Side-chain swaps in a nanobody modelled against a terminase

The target is a terminase from Pseudomonadota, possibly a single domain of the full protein. The site spans helices, strands and loops, and mixes aromatic and aliphatic side chains with polar and charged ones.

Target sequence: MRTMNYADWMKEGIRRFGPDQMDWRFVCPSCGHIANLQDWKDAGASSRQAAFSCVGRYLNDPVVSKNTFKNTGGPCDYAGGGLIGLNPVEIVMEGERNTRVFEFADA

The binder is a nanobody (VHH) of 115 residues, with this starting sequence: QVQLVESGGALVQPGGSLRLSCAASGFTVSHYDMRWYRQAPGKEREWVAGMLVMIDLTSYEDSVKGRFTISRDDARNTVYLQMNSLKPEDTAVYYCNVDSDDDYWGQGTQVTVSS

Modelled complex:
């Protein structure tokens, strides 16, 4: 697990994907699925759920559970707040709770 | 072309309220972190409030917590700063800012709080 302050995390996201955060791509630590923020929004997830739980949780497709913890390329039903917390990046903000998120995908 | 236009600044008495607006064009406000800053005469520009896309978070400088609220209207592509219980130390030019490659700023709107 690695820790980043929010400002550095923002600079890295902008460097990889540009300033429009809907284009930012993340890797599910459970199944390896790559999704951008728009994909979570299209699936009906909230901004709080994006890059926290796999996009598969918000798809109405029962086969996603077959991919969970299987590194198949997903998507899967991994939940970031579950008993097995795999989220590898901790974001630190002054005066706010830390949160743990998915790693950025390659640009 | 990116533009930010602040409005709503006025002279108000202590304890009063104002709502500032930041009308944006050239980008979609819900895709970017949006911030309010202020600058009092003879002081450095200071951060006041932020609205973050990731983490779905609003955050505030300690002296304004509980009094100021940042919000947005996606249909109007506009960010707001609701300021309640205003104090003389809130007197400043208020600026909105979008967090992008070039850190774009508006022209500012003057808020004056005095008896």
């Amino acid at each position: 697990m690695r820790t980043m302050n929010y400002a550095d995390w923002m600079k890295e996201g902008i460097r990889r994907f540009g300033p429009d955060q809907m284009d930012w791509r993340f890797v599910c630590p459970s199944c390896g699925h790559i999704a951008n923020l728009q994909d979570w929004k299209d699936a009906g997830a909230s901004s709080r759920q994006a890059a926290f739980s796999c996009v598969g949780r918000y798809l109405n497709d029962p086969v996603v559970s077959k991919n969970t913890f299987k590194n198949t390329g997903g998507p899967c039903d991994y939940a970031g707040g579950g008993l097995i917390g795999l989220n590898p990046v901790e974001i630190v903000m002054e005066g706010e709770r830390n949160t743990r998120v998915f790693e950025f995908a390659d640009a | 072309q990116v533009q930010l236009v602040e409005s709503g600044g006025a002279l108000v008495q202590p304890g009063g309220s104002l709502r500032l607006s930041c009308a944006a064009s050239g980008f979609t406000v819900s895709h970017y972190d949006m911030r309010w800053y202020r600058q009092a005469p003879g002081k450095e520009r200071e951060w006041v409030a932020g609205m973050l896309v990731m983490i779905d978070l609003t955050s505030y400088e300690d002296s304004v917590k509980g009094r100021f609220t940042i919000s947005r209207d996606d249909a109007r592509n506009t960010v707001y700063l609701q300021m309640n219980s205003l104090k003389p130390e809130d007197t400043a030019v208020y600026y909105c800012n979008v967090d992008s490659d070039d850190d774009y700023w508006g022209q500012g709107t003057q808020v004056t709080v005095s008896s």

All structures and binding effects described here are computed, and none has been measured. Numbering is sequential along each chain and follows no antibody scheme. Every swap is in the binder, and each mutant is made from and compared with the baseline, the best design up to that point.

1. V53P replaces a CDR2 valine that rests against target Gln21. The calculation strongly disfavors it and finds no reliable binding pose. Proline restricts the backbone and removes an amide hydrogen, so it may distort the loop.

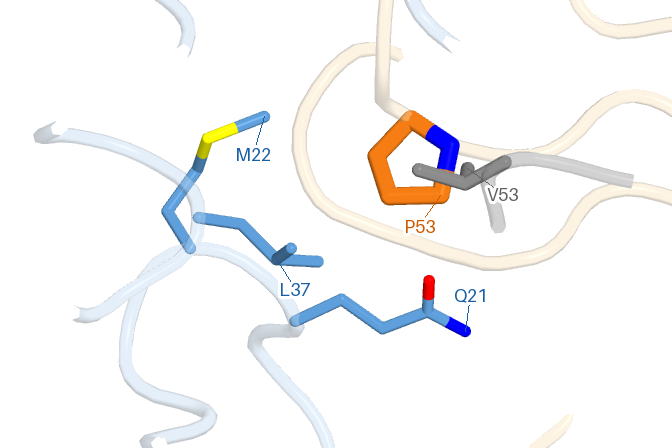
V53P beside target Gln21, Met22 and Leu37, with the old side chain in gray, the new one in orange and target residues in blue. Throughout, dashed lines are the polar contacts of just the one model drawn; the text counts only contacts that most of the models share.

2. D33T and L52K are made together. In CDR1, Asp33 hydrogen-bonds to target Tyr6 and Gln21 and touches Met10; in CDR2, Leu52 lies against target Tyr6 and Met93. The predicted loss is large, and the binder cannot be placed with confidence. Removing the carboxylate or putting a charge against hydrophobic groups could each be responsible.

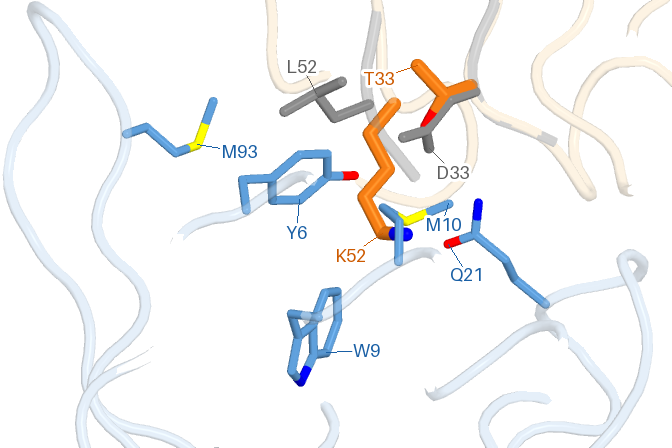
D33T and L52K, overlaid on the baseline pose, with target Tyr6, Trp9, Met10, Gln21 and Met93.

3. D33W changes only the aspartate that bridges target Tyr6 and Gln21. This swap is predicted to destabilize the complex severely. No dependable pose emerges, probably because a bulky indole cannot reproduce the hydrogen bonds accepted by a small carboxylate.

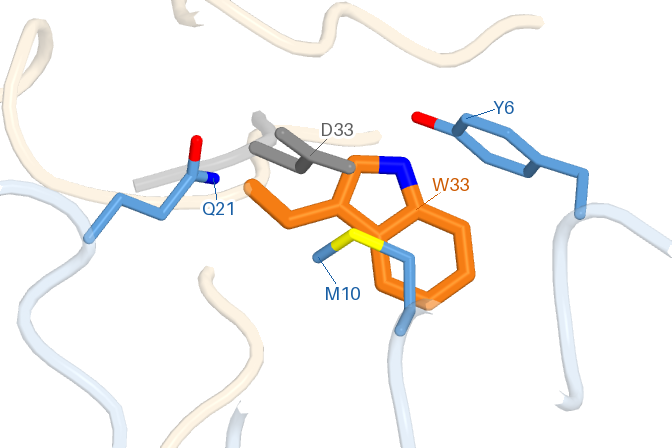
D33W with target Tyr6, Met10 and Gln21.

4. L52F alters the leucine on target Tyr6 and Met93, while D101T replaces a CDR3 aspartate that contacts target Pro19. The modelled interface improves, and both swaps enter the baseline. Phe52 keeps the leucine's partners, whereas Thr101 only grazes target Ile14 and Pro19. Binder Met54 gains contact with target Trp24, binder Ser59 hydrogen-bonds to target Glu96, and binder Ser100 eases away from target Pro19. Aromatic packing or the removal of a charge near nonpolar residues may help, but their effects cannot be separated.

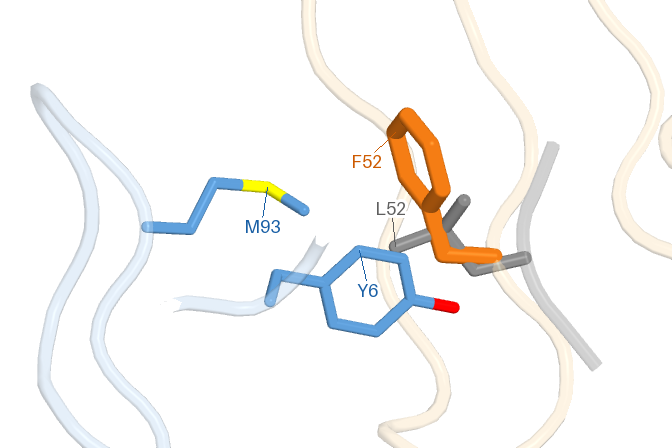
L52F with target Tyr6 and Met93.

5. D56S replaces a CDR2 aspartate that hydrogen-bonds to target Ser47 and leans on Arg48. The prediction is essentially unchanged, so the baseline keeps Asp56. Serine preserves both interactions, which suggests that a small polar group suffices without a negative charge.

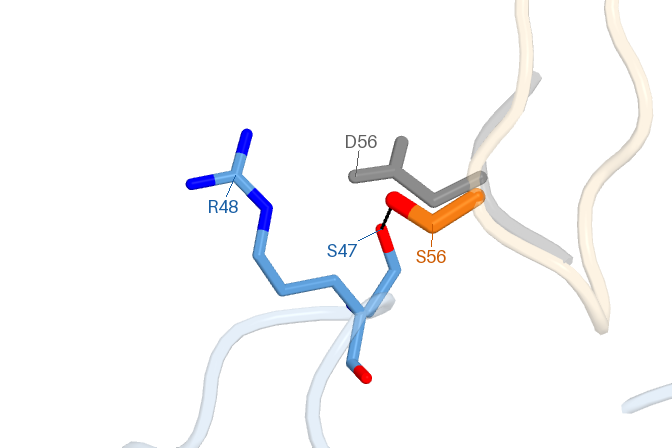
D56S with target Ser47 and Arg48.

6. H31K is paired with I55V. In CDR1, His31 hydrogen-bonds to target Asp20, touches Met22 and forms a backbone hydrogen bond with Gln21; in CDR2, Ile55 contacts target Tyr6 and Met93. A large predicted loss follows, with no trustworthy pose. Although lysine could pair with an aspartate, it may fit less well than the flat histidine ring, and the shorter valine may also give up packing.

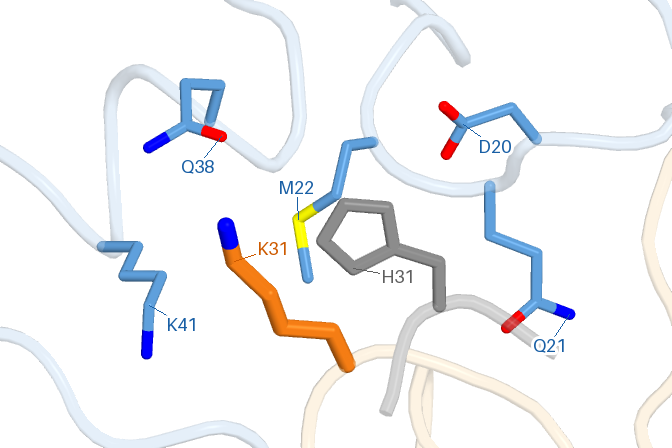
H31K with target Asp20, Gln21, Met22, Gln38 and Lys41.

7. F52H changes the ring on target Tyr6 and Met93. It comes with M54L, at a CDR2 methionine that sits among target Trp9, Trp24, Phe26 and Leu37 and bonds through its backbone to target Gln21. The calculation shows no clear preference, and neither swap is kept. His52 adds a hydrogen bond to target Tyr6. Leu54 keeps target Trp9 and Leu37 but trades its other partners for Ala50 and Ala51, and binder Ser59 loses its bond to target Glu96. These changes may roughly cancel.

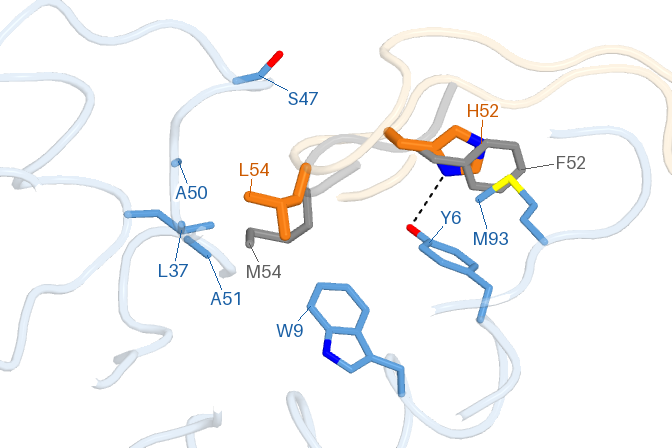
F52H and M54L with target Tyr6, Trp9, Leu37, Ala50, Ala51 and Met93.

8. H31Y and D56I replace the side chains that hydrogen-bond to target Asp20 and Ser47, respectively. The pair is heavily disfavored by the calculation, and the binder's placement becomes uncertain. Tyrosine may be too large for the histidine's position, and the isoleucine side chain cannot hydrogen-bond; either could matter.

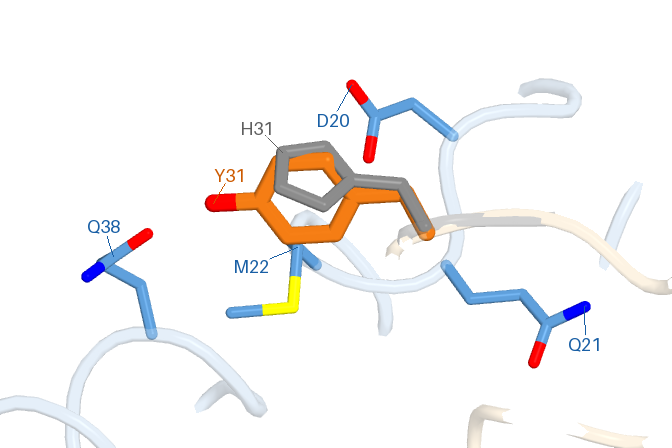
H31Y, overlaid on the baseline pose, with target Asp20, Gln21, Met22 and Gln38.

9. S100L enlarges a CDR3 serine that only brushes target Ile14 and Pro19. The modelled interface deteriorates. Leucine engages those residues no more closely, while binder Val53 and Ile55 lose contact with target Gln21 and Met93, respectively. The added bulk seems to shift the binder without supplying useful packing.

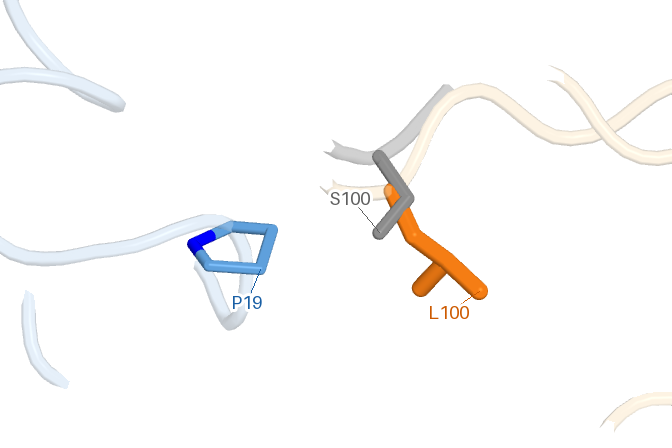
S100L with target Pro19.

10. L57V shortens a CDR2 leucine lying on target Met93 and Glu96, and T101M lengthens a threonine at the fringe of target Ile14 and Pro19. The result is a predicted loss. Met101 settles against target Ile14, but Val57 no longer reaches target Met93, and binder Val53 leaves target Gln21. The new CDR3 contact apparently does not make up for the packing lost in CDR2.

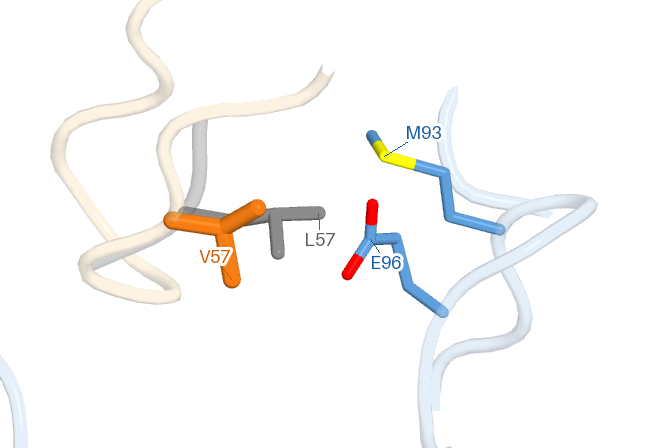
L57V with target Met93 and Glu96.

11. Y32W enlarges the CDR1 ring that covers target Pro19 and Asp20, and I55A trims the isoleucine on target Tyr6 and Met93. The modelled interface deteriorates sharply. Trp32 keeps the same partners, but Ala55 merely skims target Ser47 and Arg48. Binder Met54 also loses target Trp24, Phe26 and its backbone bond to Gln21. This pattern suggests a loosened CDR2, although neither swap is tested alone.

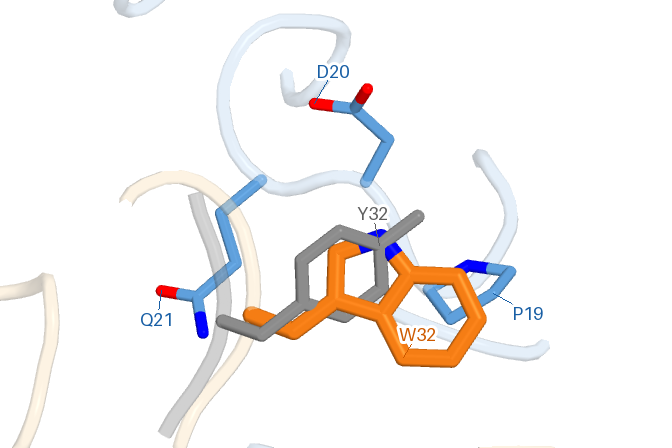
Y32W with target Pro19, Asp20 and Gln21.

12. M54T replaces the methionine among target Trp9, Gln21, Trp24, Phe26 and Leu37, while D99G removes a CDR3 side chain in marginal contact with target Met10. The pair is predicted to stabilize the complex and is carried into the baseline. Thr54 retains target Trp9, Phe26 and the backbone bond to Gln21, and adds a side-chain hydrogen bond to that glutamine. Gly99 makes no consistent contact, while binder Ile55 now reaches target Trp9. Threonine's methyl and hydroxyl plausibly suit this partly polar pocket, though the glycine may contribute too.

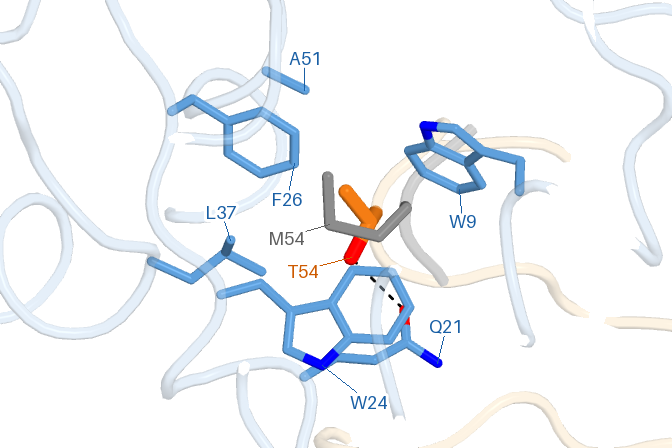
M54T with target Trp9, Gln21, Trp24, Phe26, Leu37 and Ala51.

13. S59R replaces the CDR2 serine that hydrogen-bonds to target Glu96. The calculation disfavors the swap. Arginine lies along target Met93 and Glu96 without that bond, and binder Leu57 loses contact with the glutamate. Despite its complementary charge, arginine is probably too long for this spacing.

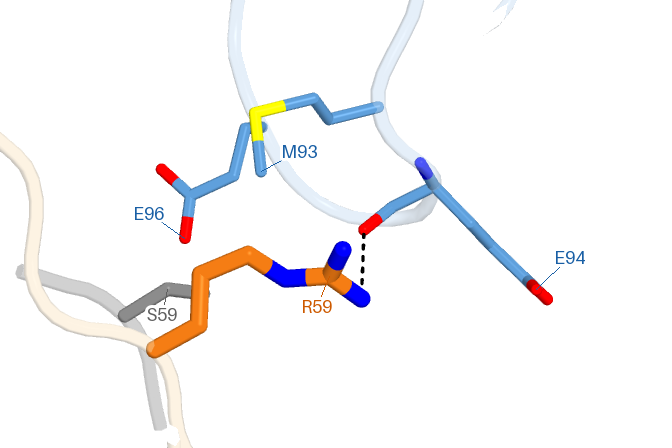
S59R with target Met93, Glu94 and Glu96.

14. I55F changes the isoleucine now resting on target Tyr6 and Trp9, and S100D changes the serine at the edge of target Ile14 and Pro19. Together they bring a large predicted loss. Phe55 keeps both partners and adds target Ile91, Met93, Thr99 and Val101, while Asp100 has no stable contact. Binder Thr54, however, loses target Phe26 and its backbone bond to Gln21. The larger ring may gain its contacts by displacing its neighbor, though the new charge could also play a part.

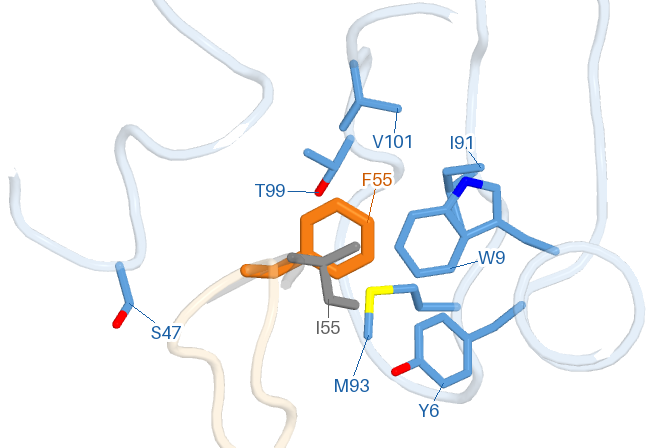
I55F with target Tyr6, Trp9, Ile91, Met93, Thr99 and Val101.

15. V53N and T54W alter adjacent residues: the valine touches target Gln21, and the threonine bonds to it while contacting target Trp9 and Phe26. This mutant is predicted to destabilize the complex greatly and has no well-defined pose. Tryptophan may overfill the pocket, and asparagine may be a poor substitute for valine's nonpolar surface.

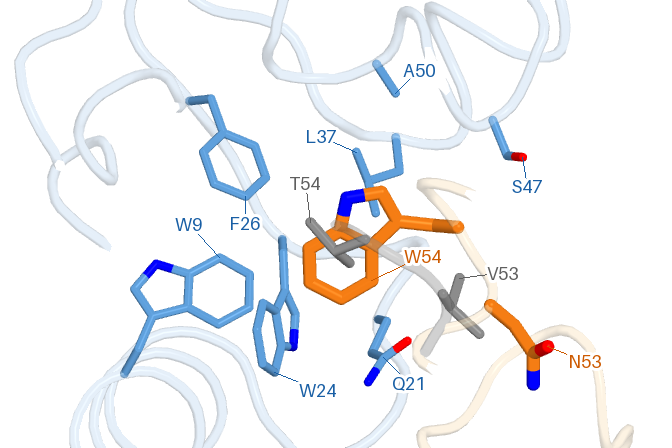
V53N and T54W with target Trp9, Gln21, Trp24, Phe26 and Leu37.

16. Y32G removes the ring on target Pro19 and Asp20, and T101I replaces a threonine that scarcely reaches target Ile14. The calculation weighs heavily against the pair and yields no reliable pose. Aromatic rings stack well on proline, so losing the tyrosine is the likelier cause, though it is not isolated.

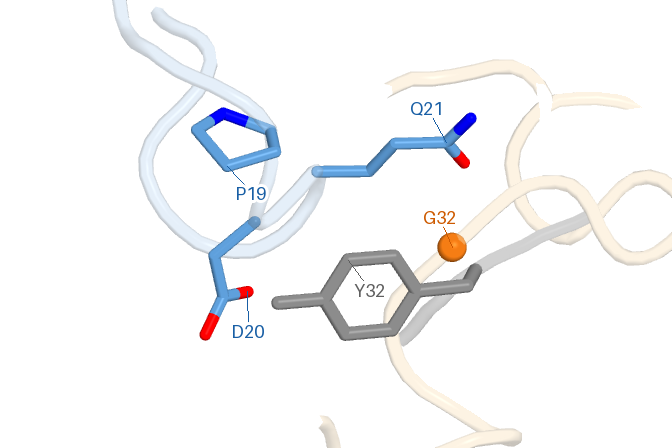
Y32G with target Pro19, Asp20 and Gln21.

17. F52L restores the original leucine beside target Tyr6 and Met93, while T54L replaces the threonine on target Trp9, Phe26 and Gln21. The modelled interface deteriorates greatly. Leu52 keeps the same partners, but Leu54 contacts target Trp9, Leu37 and Ala50 with neither bond to Gln21. Binder Ile55 leaves target Tyr6 and Trp9 for a backbone bond with Ser47, and binder Ser59 loses its bond to target Glu96. CDR2 appears to slip. Leu54 is tolerated alongside His52 in mutant 7, so its cost probably depends on its neighbors and on the residue it replaces.

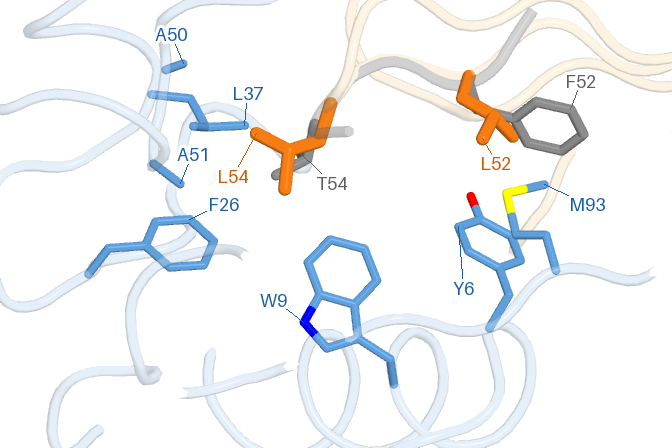
F52L and T54L with target Tyr6, Trp9, Phe26, Leu37, Ala50 and Met93.

18. D33I replaces the aspartate bonded to target Tyr6 and Gln21, and T101S trims the threonine near target Ile14. The predicted loss is large, with no dependable pose. As in mutants 2 and 3, the missing carboxylate is the simplest explanation.

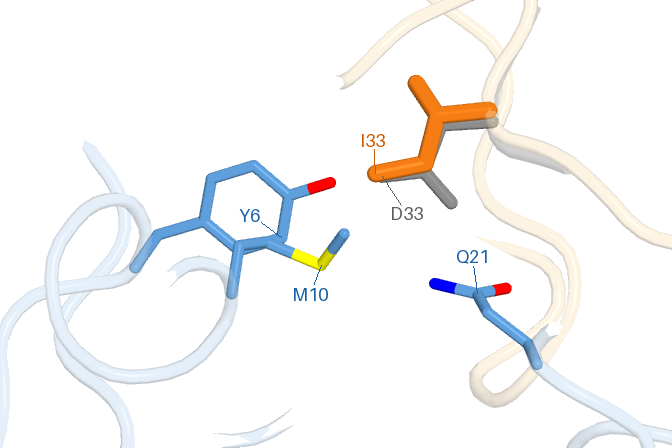
D33I with target Tyr6, Met10 and Gln21.

19. F52M exchanges the ring on target Tyr6 and Met93 for a flexible thioether. It gives a predicted gain and joins the baseline. Met52 has the same partners, so the contacts alone do not explain the result; its flexibility may allow a closer fit.

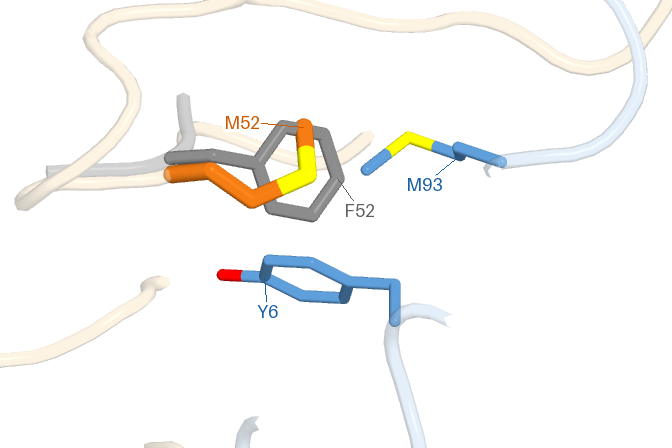
F52M with target Tyr6 and Met93.

Mutant 19 is the best design overall, differing from the start by L52M, M54T, D99G and D101T. The calculation strongly favors it over the starting nanobody and models its interface with confidence.

Final sequence: QVQLVESGGALVQPGGSLRLSCAASGFTVSHYDMRWYRQAPGKEREWVAGMMVTIDLTSYEDSVKGRFTISRDDARNTVYLQMNSLKPEDTAVYYCNVGSTDDYWGQGTQVTVSS

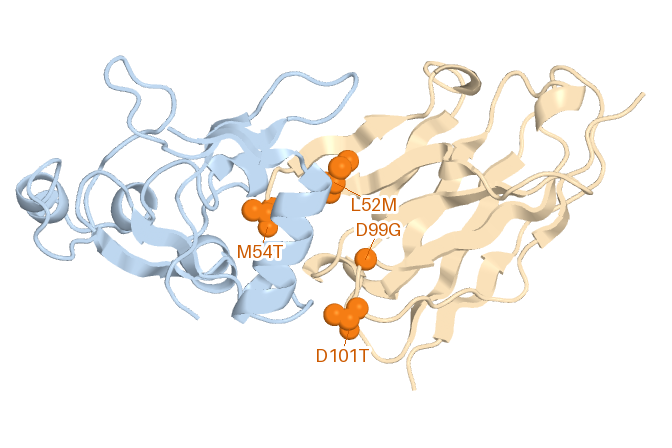
The whole final complex, with the target in pale blue, the binder in pale orange and side chains that differ from the start as orange spheres.

Against this target, the predictions favor an interface carried by CDR1 and CDR2. In CDR1, they favor His31 bonded to target Asp20, an aromatic residue 32 on target Pro19, and Asp33 bridging target Tyr6 and Gln21. The evidence is firmest for Asp33, since the other two are changed only in pairs.

In CDR2, the preferred residues are methionine at 52 against target Tyr6 and Met93, valine at 53, and threonine at 54, which bonds to target Gln21 beside Trp9 and Phe26. Mid-sized aliphatic side chains appear to suit binder positions 55 and 57, and small polar ones suit 56 and 59, facing target Ser47 and Glu96. CDR3 makes little direct contact, and its aspartates at 99 and 101 can be given up, although neither removal is shown to help alone.

The predictions argue against losing binder Asp33, and against proline at 53, arginine at 59 or leucine at 100. With less certainty, they also disfavor large aromatics at 54 and 55, where extra hydrophobic contact may come at the expense of the hydrogen bonds to target Gln21.